# Exploring a minibinder interface through side-chain replacements

The target is 2-C-methyl-D-erythritol 2,4-cyclodiphosphate synthase from Cytophaga hutchinsonii.

Target sequence: MKIKVGFGYDVHQLKEGRPMWLGGIQLEYTKGPDGHSDADVLIHAICDAILGAANMRDIGFHFANTDDRWKGVDSKVLLKEVCRMIREKGWEISNVDASLALEMPKINPHIERMQTALSEAMSIPVEDISIKATTNEKLGYVGREEGVNAYAVALLIKP

Starting minibinder sequence: MSKAERRERRRRMIAELSEIQYPIYRSMFKVRRMIAEVGDGEGGEELRRILEALKAAARAISDLEIRLYLENLADQ

Folding the sequences together gives this model.
């Protein structure tokens, strides 16, 4: 049995009037992440962790911003495809651990919905998906609500 | 059928395909573990054939899901 760990990091600007897509669900807020897709920073970090563990580069390598097929796409589609690619190579996902850094909206009431959406997209149990959130204590661009950070770790196994 | 009805039908089909794909992935992992255990021994060649069939099904499901997603995006 082979085990590999991957790490993912992503950041997006928060813009007024953009929908707040985070963790595969849409939250109610006045701002949302800006980007080519729905800019779901949490899903993008998770994708990079999975791809990193498999030594397959990152989400930008596979789903270039210049490829019109992916314009406006739901990031759950990207996550489903990443998970298919690593499984085709013989990997399975053991668990994912992820953290969000943002001031608002409050994340805790939504974590179970995120886990459910991600479990469906990744085809792993909700109990293998851990999501945490913290503020930046009003510090920096996160503290000023100008951006949002996500961090993810994925553990892959190959029999 | 209206655009909204077509989009809703596609969403239901995507959800059902996801439910089918989950046990396929679990089966692939189990078959790979069995192959690692038996190697070239009893049933190994048949297990590898089973794995290729499961991989083909998973790819077909993924290809269809992606197409349905993109059709819904274009149909908005």
């Amino acid at each position: 049995m082979k085990i590999k760990v991957g790490f993912g990091y992503d950041v997006h600007q928060l813009k007024e009037g953009r929908p707040m897509w985070l963790g595969g669900i849409q939250l109610e807020y006045t701002k949302g992440p800006d980007g080519h897709s729905d800019a779901d920073v949490l899903i993008h970090a998770i994708c990079d962790a999975i791809l990193g563990a498999a030594n397959m580069r990152d989400i930008g390598f596979h789903f270039a911003n210049t490829d019109d097929r992916w314009k406006g796409v739901d990031s759950k589609v990207l996550l489903k495809e990443v998970c298919r690619m690593i499984r085709e190579k013989g990997w399975e996902i053991s668990n994912v651990d992820a953290s969000l850094a943002l001031e608002m909206p409050k994340i805790n009431p939504h974590i179970e919905r995120m886990q459910t959406a991600l479990s469906e997209a990744m085809s792993i149990p909700v109990e293998d998906i851990s999501i945490k959130a913290t503020t930046n204590e009003k510090l920096g661009y996160v503290g000023r609500e100008e951006g949002v950070n996500a961090y993810a770790v994925a553990l892959l196994i190959k029999p | 059928m209206s655009k909204a009805e077509r989009r809703e039908r596609r969403r239901r089909m995507i959800a059902e395909l996801s439910e089918i794909q989950y046990p396929i992935y679990r089966s692939m992992f189990k078959v790979r573990r069995m192959i690692a255990e038996v190697g070239d021994g009893e049933g190994g060649e048949e297990l590898r054939r089973i794995l290729e069939a499961l991989k083909a099904a998973a790819r077909a499901i993924s290809d269809l899901e992606i197409r349905l997603y993109l059709e819904n995006l274009a149909d908005q």

All structures and binding effects described here are computed, not measured.

## 1. Arginine 32 to valine

What happens when the binder's first helix takes the replacement arginine 32 to valine?

Result: The predicted effect is strongly negative, so the starting design remains the current lead. Arg32 hydrogen-bonds to the backbone of target Arg87 and Glu88 and rests against Gly90. Valine is short and has no side-chain donor, which may explain why this candidate has no reliable placement on the target.

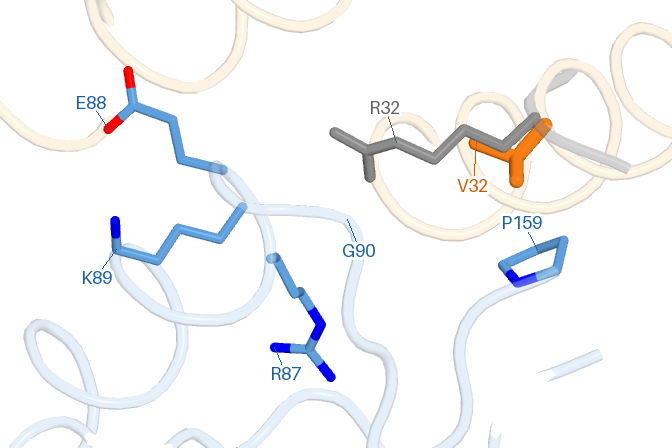
Arginine 32 to valine, overlaid on the earlier pose near target Arg87, Glu88 and Gly90, with the old side chain gray, the new one orange and target residues blue. Throughout, dashed lines are the polar contacts of just the one model drawn; only those that persist from model to model count as bonds in the text.

## 2. Glutamine 76 to arginine

Does changing glutamine 76 to arginine, at the binder's tail, matter?

Result: Predicted binding is essentially unchanged, and the replacement is not kept. Neither side chain makes a lasting contact with the target.

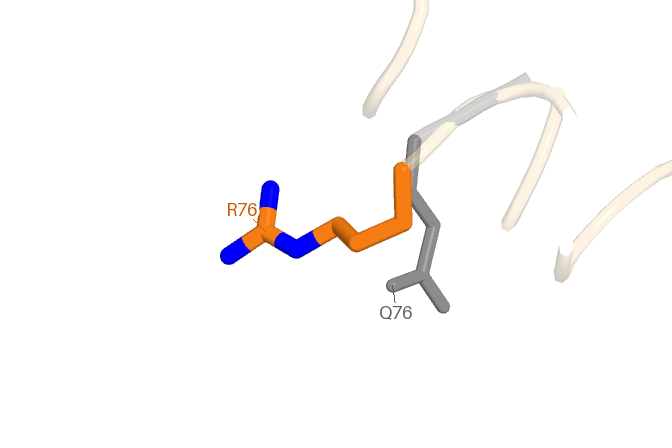
Glutamine 76 to arginine, with no target residue near enough to draw.

## 3. Glutamate 65 to asparagine

In the binder's second helix, what does glutamate 65 to asparagine do?

Result: It is expected to reduce affinity and is dropped. A salt bridge with target Lys80 becomes a hydrogen bond from a neutral amide. The lost charge may matter because no other binder acid pairs with that lysine in this design.

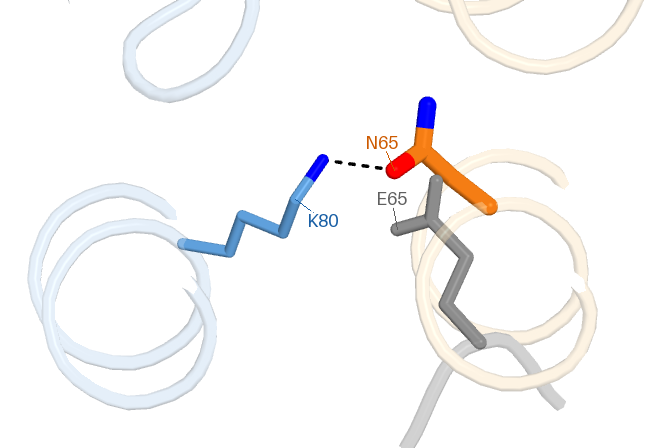
Glutamate 65 to asparagine, beside target Lys80.

## 4. Serine 62 to aspartate

One helical turn away, how does serine 62 to aspartate fare?

Result: It is predicted to strengthen binding, and this candidate becomes the current lead. Ser62 simply lies against target Arg84, whereas Asp62 touches both Lys80 and Arg84 and forms salt bridges with them. Matching these positive charges probably accounts for the gain. Contacts also shift on the binder's first helix, where Gln21 takes over from Ser18 in hydrogen-bonding to target Lys80.

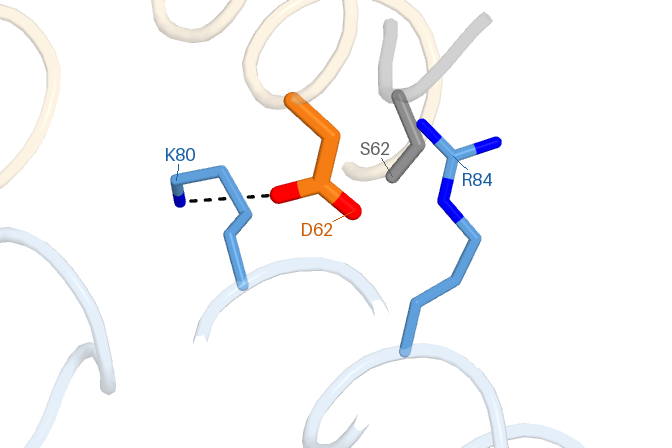
Serine 62 to aspartate, with target Lys80 and Arg84.

## 5. Phenylalanine 29 to arginine, glutamate 65 to alanine

What follows from combining phenylalanine 29 to arginine with glutamate 65 to alanine?

Result: The predicted effect is negative, and the pair is set aside. Phe29 lies against target Met1, Glu92, Ile157, Lys158 and Pro159. Arginine gains a salt bridge with Glu92 but otherwise keeps only Pro159. Binder Ala65 still touches target Lys80, though the salt bridge is gone. This candidate alone cannot apportion the loss.

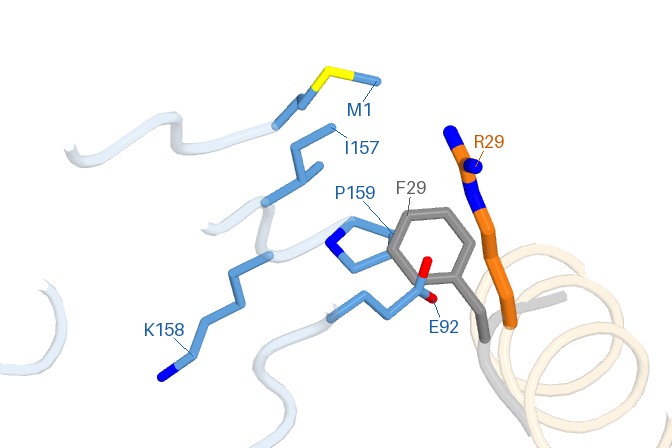
Phenylalanine 29 to arginine, among target Met1, Glu92, Ile157, Lys158 and Pro159.

## 6. Glutamine 21 to tyrosine

How does the first helix respond to glutamine 21 to tyrosine?

Result: Affinity is expected to fall sharply, so the current lead stands. Gln21 hydrogen-bonds to target Lys80 and Ser123, and with tyrosine no convincing complex emerges. The rigid ring may be too bulky for this polar spot.

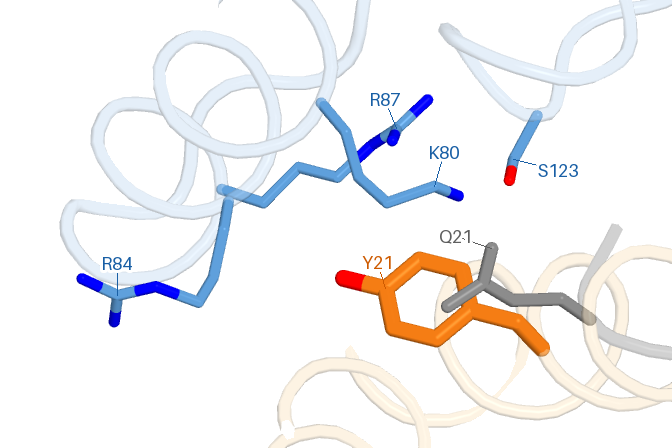
Glutamine 21 to tyrosine, near target Lys80, Arg84, Arg87 and Ser123.

## 7. Tyrosine 25 to glutamate

What is the effect of tyrosine 25 to glutamate?

Result: It is predicted to weaken binding greatly and is discarded. Tyr25 sits against target Arg87 and Ser123, while the variant has no dependable bound position. An acid might seem a natural partner for arginine, but the ring's broad surface appears to matter more.

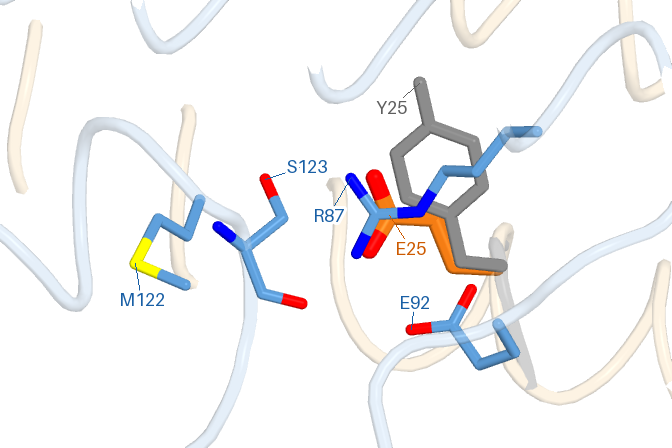
Tyrosine 25 to glutamate, overlaid on the earlier pose near target Arg87, Glu92 and Ser123.

## 8. Phenylalanine 29 to arginine

What does phenylalanine 29 to arginine do by itself?

Result: The predicted effect is strongly negative, and Phe29 stays. Arg29 forms a salt bridge with target Glu92 but gives up Met1, Ile157, Lys158 and Pro159. An ion pair seems a poor exchange for broad aromatic packing. Candidate 5 loses less, suggesting that its Ala65 is not the source of harm and may even soften it.

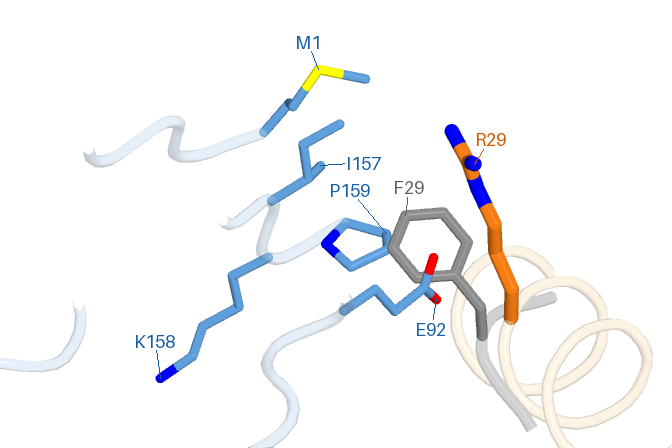
Phenylalanine 29 to arginine, with target Met1, Glu92, Ile157, Lys158 and Pro159.

## 9. Arginine 32 to glutamate

What comes of reversing a charge with arginine 32 to glutamate?

Result: A large drop in affinity is expected, leaving the current lead in place. Arg32 hydrogen-bonds to the backbone of target Arg87 and touches Gly90 and Pro159. Glutamate cannot donate that bond, a plausible reason why the complex becomes uncertain.

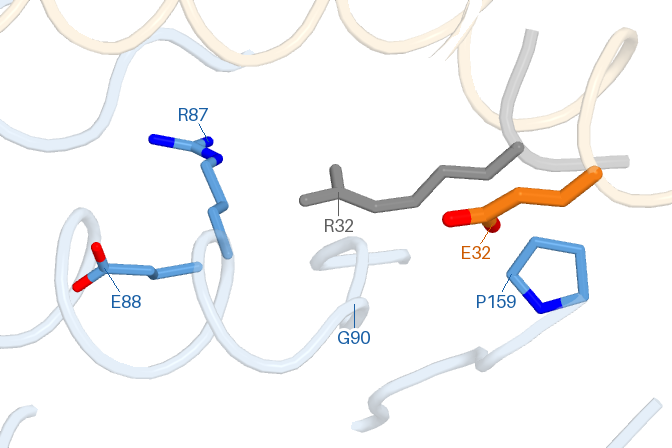
Arginine 32 to glutamate, near target Arg87, Glu88, Gly90 and Pro159.

## 10. Isoleucine 66 to tyrosine

On the second helix, how does isoleucine 66 to tyrosine turn out?

Result: Binding is predicted to weaken severely, and the replacement is rejected. Ile66 nestles against target Val77, Lys80 and Glu81. The tyrosine candidate cannot be placed reliably, perhaps because its ring does not fit a space suited to a compact, branched side chain.

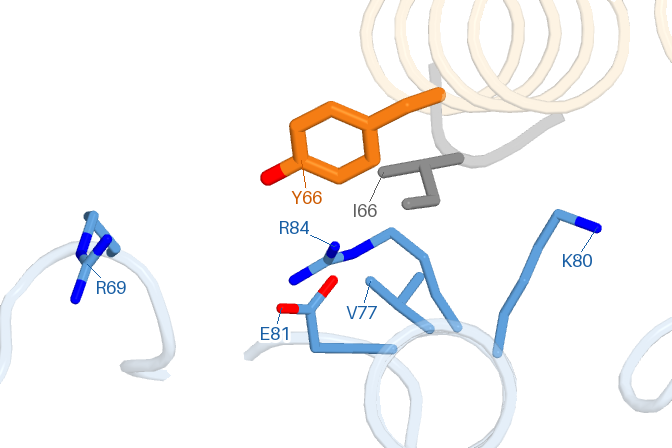
Isoleucine 66 to tyrosine, near target Val77, Lys80, Glu81 and Arg84.

## 11. Arginine 32 to tyrosine, arginine 59 to tyrosine

What if arginine 32 to tyrosine accompanies arginine 59 to tyrosine?

Result: Together they are expected to reduce affinity greatly, and neither is kept. In the current lead, Arg32 bonds to the backbone of target Arg87, and binder Arg59 forms a salt bridge with target Glu88. The candidate yields no trustworthy arrangement, and either replacement or both could be responsible.

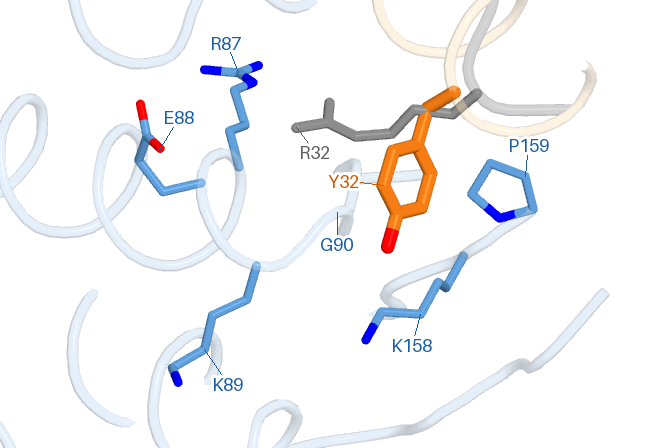
Arginine 32 to tyrosine, overlaid on the earlier pose near target Arg87, Glu88, Gly90 and Pro159.

## 12. Isoleucine 66 to methionine

How does a swap between hydrophobic residues, isoleucine 66 to methionine, perform?

Result: The predicted effect is strongly negative, so Ile66 remains. Methionine keeps target Val77 but loses Lys80 and Glu81, and binder Gln21 and Asp62 also lose contacts with target Lys80. As with tyrosine, shape seems to count, and hydrophobicity alone appears insufficient.

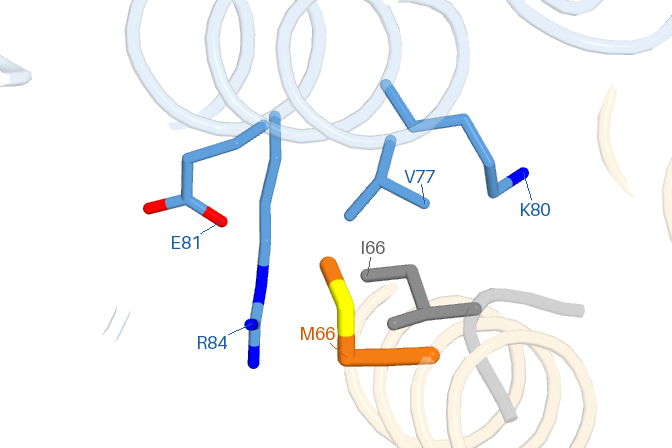
Isoleucine 66 to methionine, with target Val77, Lys80, Glu81 and Arg84.

## 13. Glutamine 21 to glutamate, glutamate 65 to alanine

What happens when glutamine 21 to glutamate is paired with glutamate 65 to alanine?

Result: The pair is expected to enhance affinity, and both enter the current lead. Glu21 turns a hydrogen bond with target Lys80 into a salt bridge while preserving the bond to Ser123. Binder Ala65 gives up its salt bridge but stays against that lysine. In effect, an acidic partner moves from the second helix to the first, although neither replacement can be credited separately.

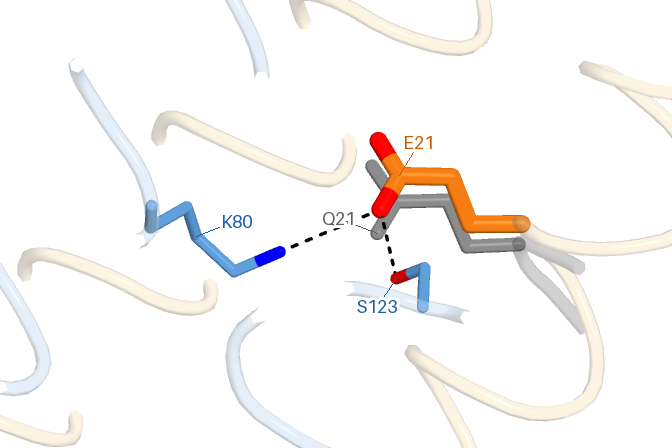
Glutamine 21 to glutamate, beside target Lys80 and Ser123.

## 14. Tyrosine 25 to phenylalanine

What does removing a hydroxyl, through tyrosine 25 to phenylalanine, change?

Result: The predicted effect is about neutral, and Tyr25 is retained. Phenylalanine still rests on target Arg87 and Ser123 and also touches Glu92. Read alongside candidate 7, this suggests that the ring is what matters.

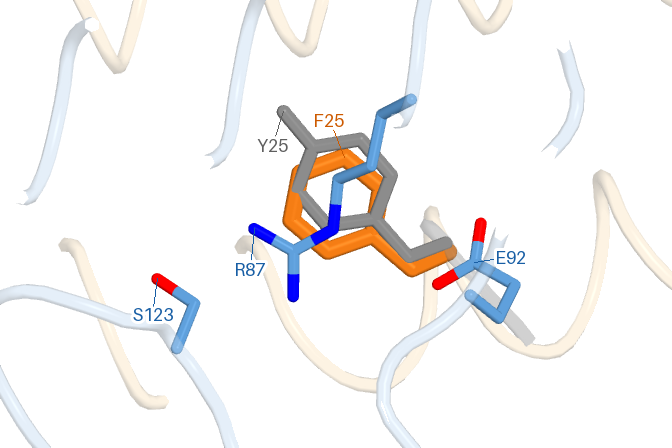
Tyrosine 25 to phenylalanine, with target Arg87, Glu92 and Ser123.

## 15. Alanine 15 to leucine, glutamate 21 to methionine

How do alanine 15 to leucine and glutamate 21 to methionine fare together?

Result: They are predicted to weaken binding greatly, and both are dropped. Ala15 touches target Glu120, and binder Glu21 bonds to target Lys80 and Ser123. The candidate has no well-defined binding mode. Leucine may crowd its neighbor, and methionine lacks the acidic group, but their effects cannot be separated.

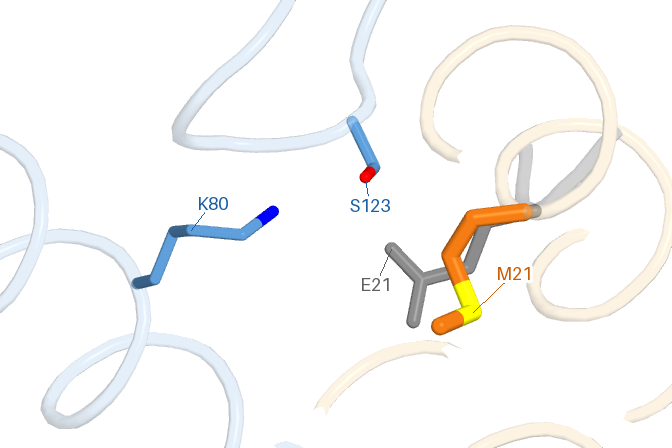
Glutamate 21 to methionine, near target Lys80 and Ser123.

## 16. Phenylalanine 29 to arginine

With Glu21 and Ala65 in the binder, what does phenylalanine 29 to arginine do?

Result: It is expected to reduce affinity, so the current lead holds. Arginine again pairs with target Glu92 and keeps Pro159, but loses Ile157 and Lys158. Binder Arg32 also loses its hydrogen bond to target Arg87. The aromatic ring appears preferable in each background tried.

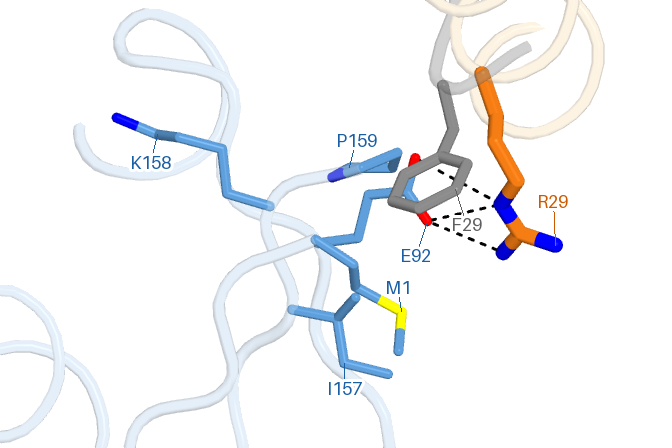
Phenylalanine 29 to arginine, beside target Glu92, Ile157, Lys158 and Pro159.

## 17. Aspartate 62 to serine

What follows from changing aspartate 62 to serine, the starting residue?

Result: The predicted effect is negative, and Asp62 stays. Serine only grazes target Lys80, and the salt bridges to Lys80 and Arg84 disappear. This mirrors candidate 4 and supports the value of an acid here.

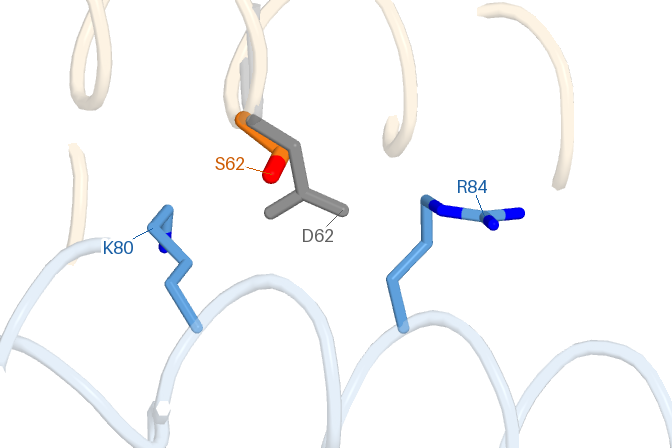
Aspartate 62 to serine, with target Lys80 and Arg84.

## 18. Tyrosine 25 to glutamine, arginine 32 to tyrosine

What is the combined effect of tyrosine 25 to glutamine and arginine 32 to tyrosine?

Result: Much weaker binding is predicted, and neither is adopted. The binder loses both the ring that lies against target Arg87 and the arginine that bonds to its backbone, and no credible complex is found. Both positions are sensitive in earlier candidates, so either could contribute.

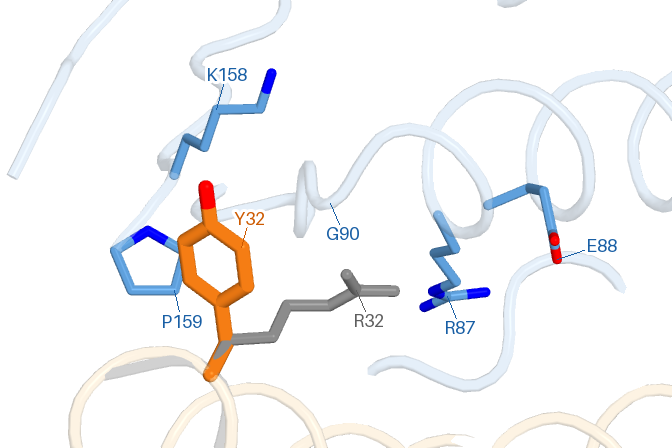
Arginine 32 to tyrosine, overlaid on the earlier pose beside target Arg87, Gly90 and Pro159.

## 19. Leucine 73 to glutamine

Near the binder's C terminus, what does leucine 73 to glutamine do?

Result: The predicted effect is positive, making this candidate the current lead. Leu73 touches only target Val73. Glutamine keeps that contact, adds target Asp74, and hydrogen-bonds to the backbone of Gly72 and Asp74. An amide can both donate and accept hydrogen bonds, which probably suits this loop. Binder Tyr69 also gains contact with target Ala121.

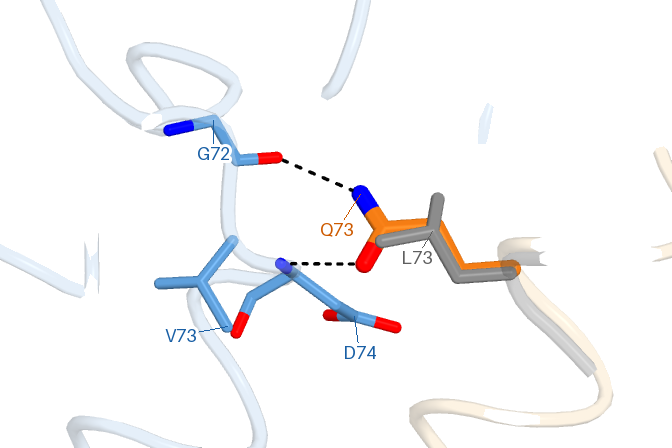
Leucine 73 to glutamine, with target Gly72, Val73 and Asp74.

## The resulting design

Candidate 19 is the best overall, with a confidently modelled interface and far stronger predicted binding than the start. It carries glutamine 21 to glutamate, serine 62 to aspartate, glutamate 65 to alanine and leucine 73 to glutamine.

Final sequence: MSKAERRERRRRMIAELSEIEYPIYRSMFKVRRMIAEVGDGEGGEELRRILEALKAAARAIDDLAIRLYLENQADQ

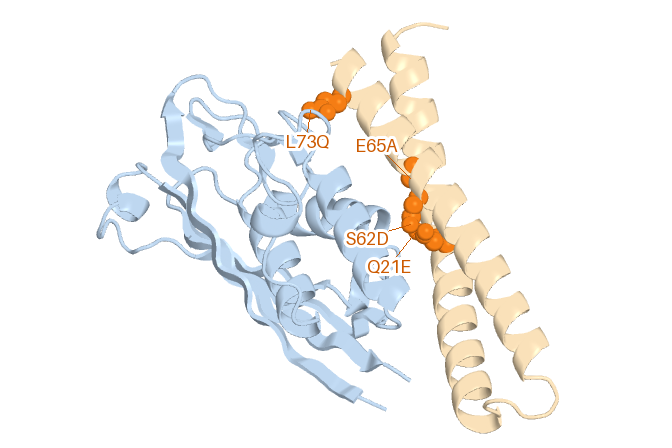
The whole final complex, with the target pale blue, the binder pale orange and side chains that differ from the start as orange spheres.

## What this target wants from a binder

The predictions favor acids facing the target's Lys80 and Arg84: aspartate at binder position 62 and glutamate at 21, the latter tested only together with alanine at 65. They also favor aromatic rings at binder positions 25 and 29, the first against target Arg87 and Ser123, the second against Ile157 through Pro159. Branched isoleucine at binder position 66 suits the surface around target Val77. Where the target offers backbone groups, the preference is for side chains that can reach and hydrogen-bond to them, namely binder Arg32 and Gln73.

The predictions argue against trading either ring for a charged residue, even beside an opposite charge. They likewise disfavor replacing binder Arg32, removing the acid at 62, putting a bulky ring at 21, or using a longer or larger side chain at 66.